# A nanobody against a bacterial plasmid stabilization protein

The target is a bacterial plasmid stabilization protein, or possibly one domain of it. The binding site spans strands and neighbouring helices, mixing hydrophobic side chains with basic ones.

Target sequence: MYKAIFHKDAVKFYKRADTNLRKRINSAIEIILQNPRYHIHIKKLHGDLSNMYRYRLGDIRIIYEIHADIETIRIKVIEQRGSTYK

Starting nanobody: EVQLVESGGGVVQPGGSLRLSCAASGFTFDEYQMSWVRQAPGKGPEWVSSIIQEIDLTLYADSVKGRFTISRDNSKNTLYLQMNSLRPEDTALYYCAKEGQFDGNPYYSSQGTLVTVSS

The two are predicted to dock like this:
Amino acid sequence: MYKAIFHKDAVKFYKRADTNLRKRINSAIEIILQNPRYHIHIKKLHGDLSNMYRYRLGDIRIIYEIHADIETIRIKVIEQRGSTYK
Amino acid sequence: EVQLVESGGGVVQPGGSLRLSCAASGFTFDEYQMSWVRQAPGKGPEWVSSIIQEIDLTLYADSVKGRFTISRDNSKNTLYLQMNSLRPEDTALYYCAKEGQFDGNPYYSSQGTLVTVSS
Repeated sequence: MYKAIFHKDAVKFYKRADTNLRKRINSAIEIILQNPRYHIHIKKLHGDLSNMYRYRLGDIRIIYEIHADIETIRIKVIEQRGSTYK
Repeated sequence: EVQLVESGGGVVQPGGSLRLSCAASGFTFDEYQMSWVRQAPGKGPEWVSSIIQEIDLTLYADSVKGRFTISRDNSKNTLYLQMNSLRPEDTALYYCAKEGQFDGNPYYSSQGTLVTVSS
């Protein structure tokens, strides 16, 4: 099972999220760690970003890299489309 | 120099509990993600749990979920692993790790603390 390492920007987003959004992010992370390449909510990003994947469910997007040699998922970006940061 | 020193291991019967500690020095403790890893006799290392800096996110391997709880006390530079409902298959050398920041390599303790679960 993969471990996760979080980029500082992903940590910052998580800190600003409310309790319900944090629960949704937590569920997404569990799905990613269980099967990071193949899931109905997961897509591999193409082009020069060949190690990059996107999880998307509703308005949540998580961008991450798979580093299989060290069994690590690097969480780069967590974002909410149509954020209500106002 | 980074130092990680584990303690709290011992011999316990199945169903028992232990609390492991990892004393950290040589780095700014609260800035780093920390993990527990274990190695059973004759097996490779197995990730157990992680706690992400500055947030309440804890992650667990499926084999320990619901039984183990990772925590940290930044005022004491100490990482903890509360292990409940212990099973014989939890017998291993347990060690903590300071995870690298993005793109960094982890630093593992060289010592560890031995947990033996047996009748």

Numbering runs sequentially along each chain and follows no antibody scheme. All structures and outcomes here are computed predictions, not experimental measurements. Each variant is built from and compared with the working design, the best so far, and mutations are always in the binder.

## The first strand and the aromatic patch

E99W replaces a glutamate that lies against target K3 and I5 and forms a salt bridge with that lysine. The binder bearing it is predicted to stick worse than the starting design. No reliable pose emerges, but trading a charge pair for a bulky ring is a plausible cost.

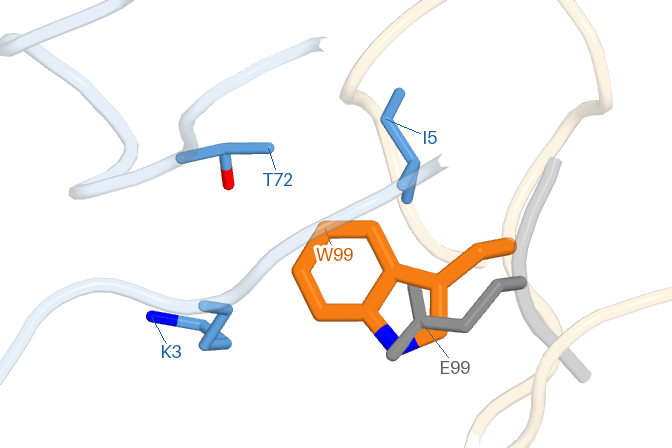
E99W beside target K3, I5 and T72, with the old side chain gray, the new one orange and target residues blue. Dashes in these pictures mark polar contacts in a single prediction; some don't hold up in repeat predictions, and the text doesn't count them.

L57E puts a charge where leucine rests on target F6 and Y14. With this mutation, predicted binding weakens. The binder cannot be placed with confidence; presumably the aromatic patch offers a carboxylate little compensation for shedding water.

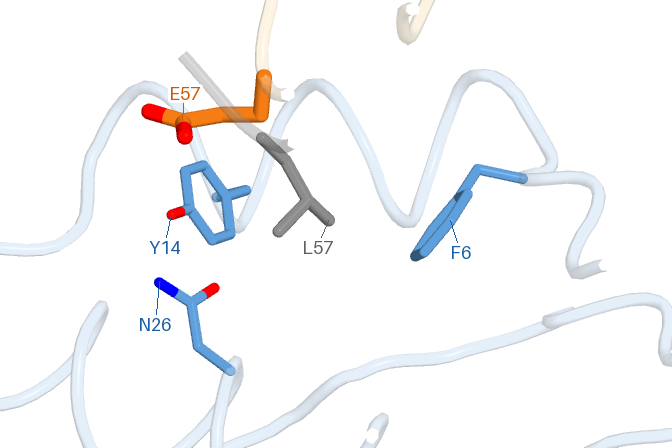
L57E with target F6, Y14 and N26.

Q33M changes a glutamine that hydrogen-bonds to the backbone of target A4 and touches I5. This form is expected to grip less tightly. Its pose is uncertain, but methionine, though similar in length, cannot replace the amide's hydrogen bonding, which probably matters along this strand.

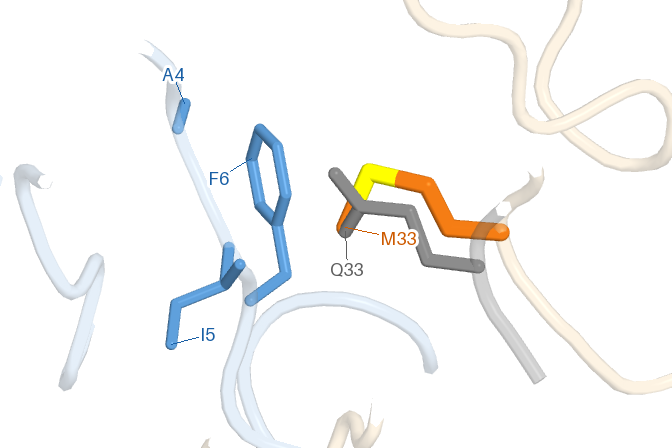
Q33M with target A4, I5 and F6.

I52L/L57I/L59D alters a hydrophobic cluster: binder I52 meets target F6, L57 meets target F6 and Y14, and L59 meets target I29. The computed result is a step back, with no dependable pose. Aspartate facing a nonpolar surface is a natural suspect, but the mutations cannot be separated.

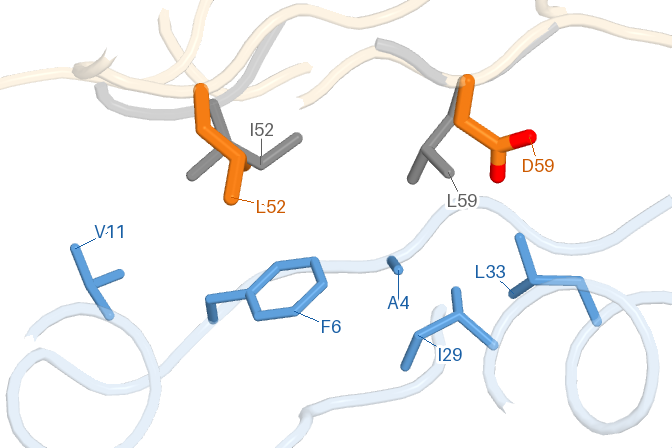
L59D and I52L, laid onto the earlier design's pose, with target A4, F6, V11, I29 and L33.

I52F enlarges the isoleucine lying on target F6. Essentially no effect on affinity is expected. The ring reaches target A4 as well as F6, and the pose shifts: binder D56 gains backbone hydrogen bonds to target Y14 and N26, while some packing on target K15 and I5 disappears. Gains and losses seem to cancel, and the starting design stays.

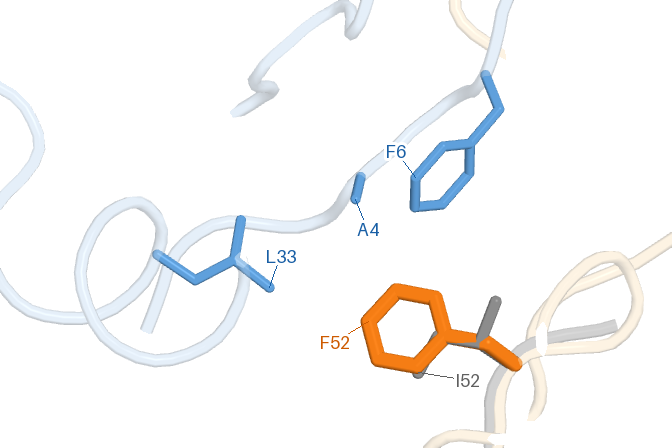
I52F with target A4, F6 and L33, the old binder laid onto the new pose.

## The edges of the site

Q53P replaces a glutamine that only grazes target V11. In short, predicted binding is far better, and this becomes the working design. Proline is just as peripheral, but binder D56 gains a salt bridge to target R22, and binder F102 settles onto target I5 and F6. Proline's restricted backbone may hold its loop in a shape that seats the whole nanobody better.

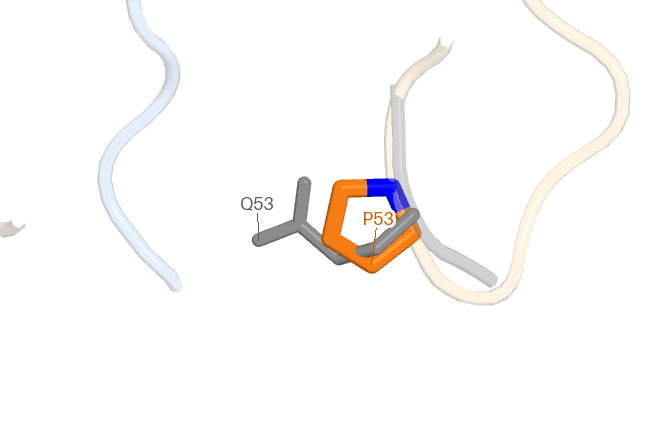
Q53P, with no target residue close enough to draw.

F102L shrinks a ring that now contacts target I5, F6, H7, R74 and K76. This binder is modelled to stick about as well as the working design and is not kept. Leucine touches target I5, H67, I70 and R74, and binder Q101 gains a hydrogen bond to the backbone of target F6. Apparently one set of contacts substitutes for another.

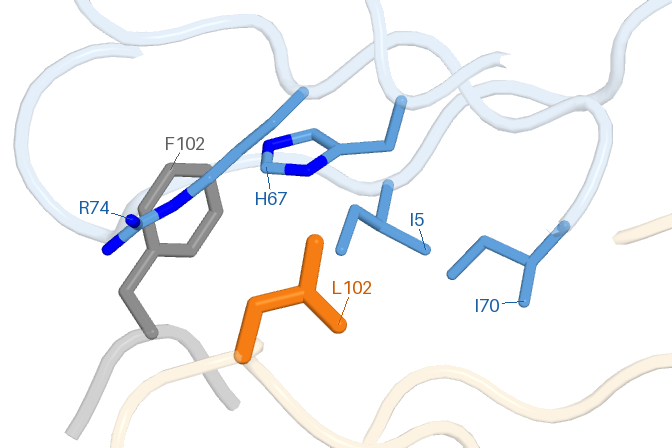
F102L with target I5, H67, I70 and R74, the old binder laid onto the new pose.

Y107K changes a tyrosine that just brushes target K3. Introducing it weakens predicted binding. The lysine finds no lasting partner; binder F102 gains a backbone hydrogen bond to target R74 but leaves I5, and the salt bridge to target R22 goes. Added positive charge near a basic surface may be responsible.

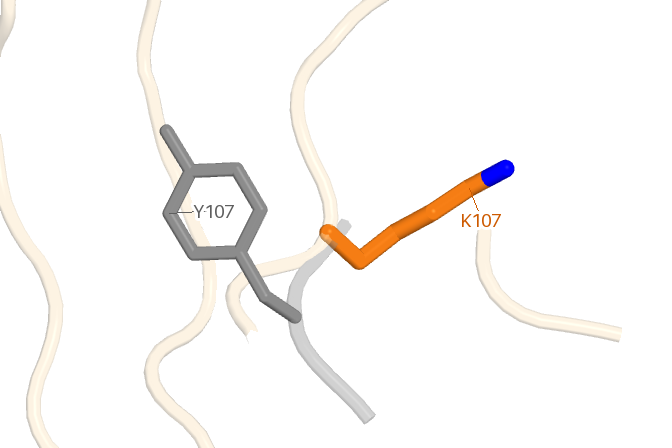
Y107K, the old binder laid onto the new pose, with no target residue close enough to draw.

## The helical face

I55V trims a side chain lying across target V11, Y14 and K15. The valine form is predicted to grip more tightly and is carried forward. It keeps target Y14 and K15 and gives up V11, so the contacts do not explain the gain.

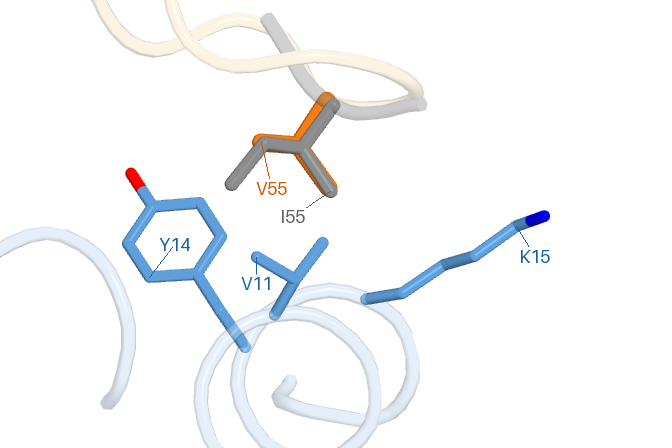
I55V with target V11, Y14 and K15.

L57Y swaps the leucine on target F6 and Y14 for an aromatic ring. The prediction is a large regression. Tyrosine keeps those partners and adds target N26 and I29. Elsewhere, binder D103 gains a salt bridge to target R74, but binder F102 loses target I5, F6 and R74. In this background, local gains may come at the expense of that loop's seating.

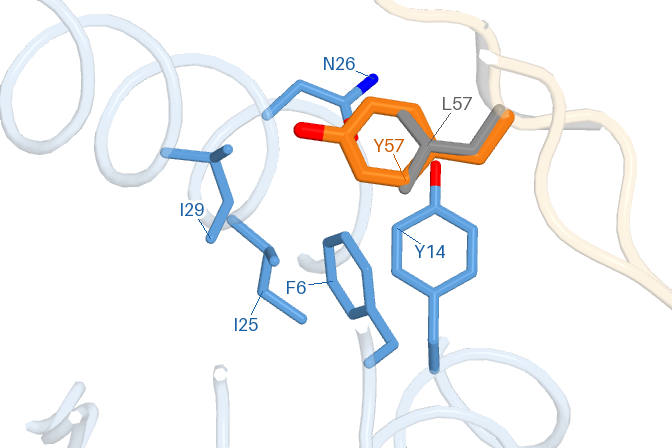
L57Y with target F6, Y14, I25, N26 and I29.

E54G/L57Y/P106A changes the same leucine, a glutamate salt-bridged to target K15, and a proline with no persistent target contact. The expected effect on affinity is strongly detrimental. Binder Y57 touches target F6, Y14 and N26, glycine hardly reaches target K15, and binder F102 again leaves target I5 and F6. The lost salt bridge may contribute, though its share is unknown.

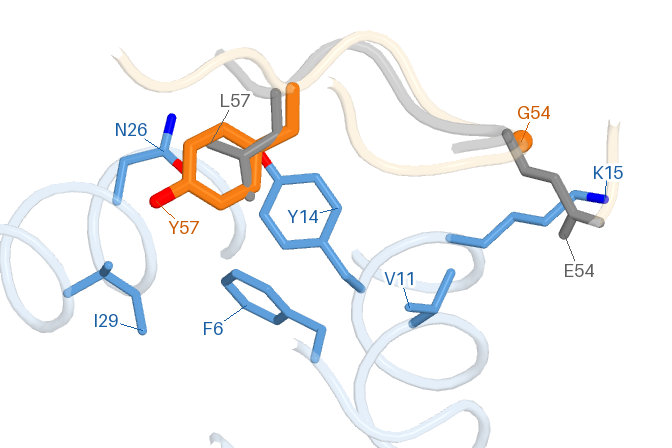
L57Y and E54G with target F6, V11, Y14, K15, N26 and I29.

L57Y/G100N/N105R again replaces that leucine, along with a glycine skimming target I5 and an asparagine with no stable partner. The short version is better predicted binding, and all three mutations enter the working design. Binder Y57 again meets target F6, Y14 and N26, binder N100 makes a backbone hydrogen bond to target R74, and the arginine stays free. Binder Q101 now lies on target F6 and H7 and bonds to the F6 backbone, although some other packing on I5 and F6 is lost. Since L57Y alone fares so poorly, G100N, N105R or both probably adapt their loop to suit it.

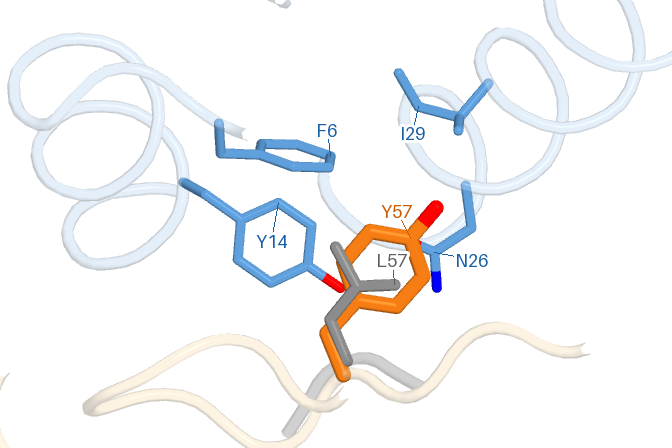
L57Y with target F6, Y14, N26 and I29.

## The sheet and the nanobody's third binding loop

Q101V replaces that glutamine on target F6 and H7, whose main chain also bonds to the backbone of target K8. The resulting binder is predicted to stick worse. Valine makes only a backbone hydrogen bond to target R74, while binder N100 loses its own. A short nonpolar branch likely lacks the reach and hydrogen bonding this spot favors.

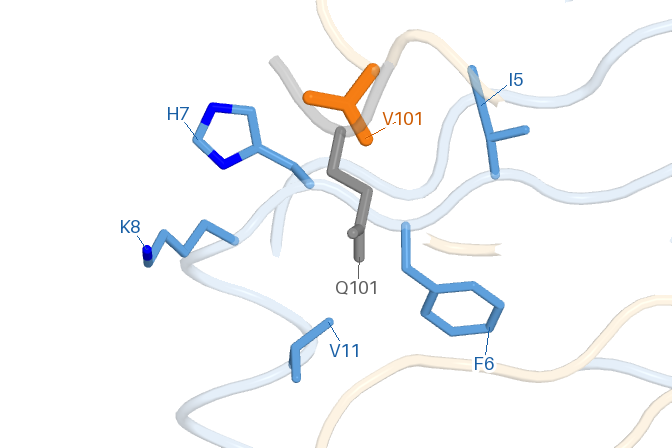
Q101V with target I5, F6, H7, K8 and V11.

Y107D changes a tyrosine that by now has no consistent target contact. Computed binding is essentially unchanged, so tyrosine stays. Aspartate finds no partner either, and may lie too far from the target's basic residues to benefit.

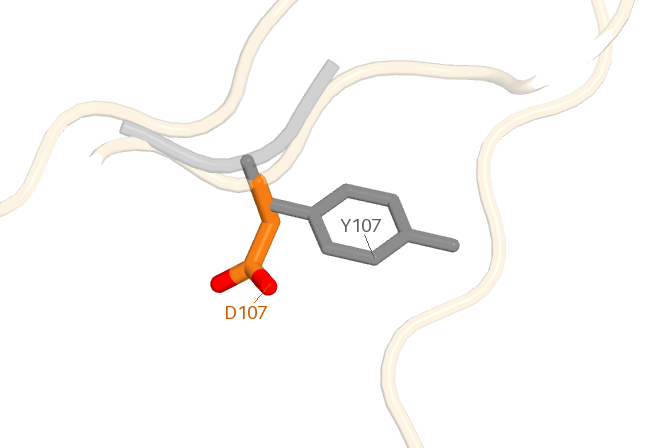
Y107D, with no target residue close enough to draw.

Y108Q removes a tyrosine hydrogen-bonded to target K3. This form is expected to grip about as tightly and is not adopted. Glutamine makes no lasting contact, and binder Q101 loses interactions with target H7 and K8. The bond to the lysine seems to be worth little, perhaps because water replaces it readily.

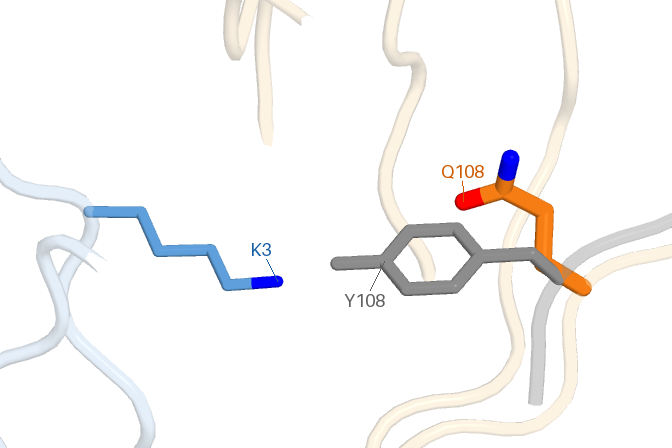
Y108Q with target K3.

G104L adds a side chain where glycine offers only a backbone hydrogen bond to target R74. The prediction is an improvement, and the mutation is kept. Leucine nestles among target I5, H67, I70, T72 and R74. Binder Q33 regains target I5, binder Y57 reaches target I29, and binder Q101 moves its hydrogen bond from the backbone of target F6 to that of K8. Covering this patch of sheet with a hydrophobic group is the likely benefit.

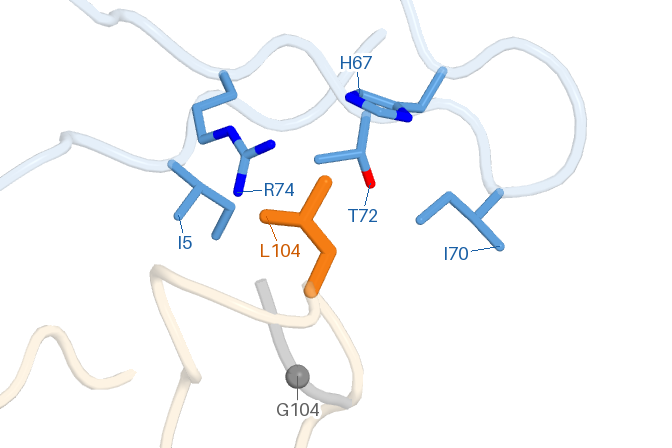
G104L with target I5, H67, I70, T72 and R74, the old binder laid onto the new pose.

## The whole interface

The best design overall carries Q53P/I55V/L57Y/G100N/G104L/N105R. It is predicted to bind far better than the start, with a confidently modelled interface.

Final nanobody: EVQLVESGGGVVQPGGSLRLSCAASGFTFDEYQMSWVRQAPGKGPEWVSSIIPEVDYTLYADSVKGRFTISRDNSKNTLYLQMNSLRPEDTALYYCAKENQFDLRPYYSSQGTLVTVSS

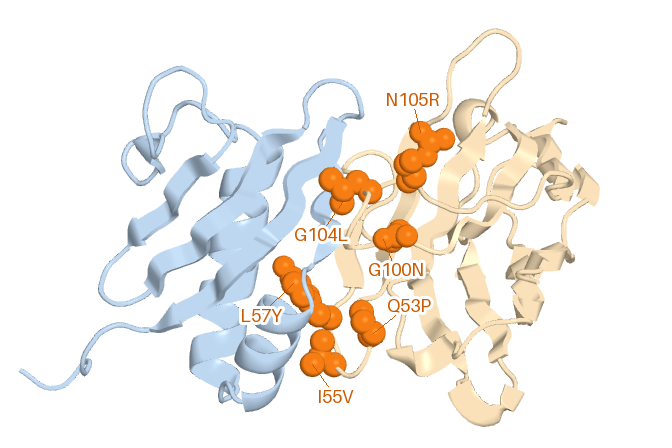
The final complex, target pale blue and binder pale orange, with side chains that differ from the start as orange spheres.

Along the target's first strand and just beyond it, the predictions favor polar anchors: glutamines at binder positions 33 and 101 to bond with the backbone, and glutamate at 99 facing target K3. They favor hydrophobic cover nearby, with binder L104 on the patch around target I5 and I70, isoleucine or phenylalanine at 52 on target F6, and a compact valine at 55 on target Y14 and K15. Proline at 53 is strongly favored despite scarcely meeting the target. Binder E54 retains its salt bridge to target K15, though it is never tested alone.

Binder position 57 suits leucine, or tyrosine when accompanied by G100N/N105R. The predictions argue against glutamate there, against nonpolar replacements for the polar anchors, and against lysine at 107. They also argue against judging a side chain by its own contacts alone, since a change in one loop can alter how another meets the target.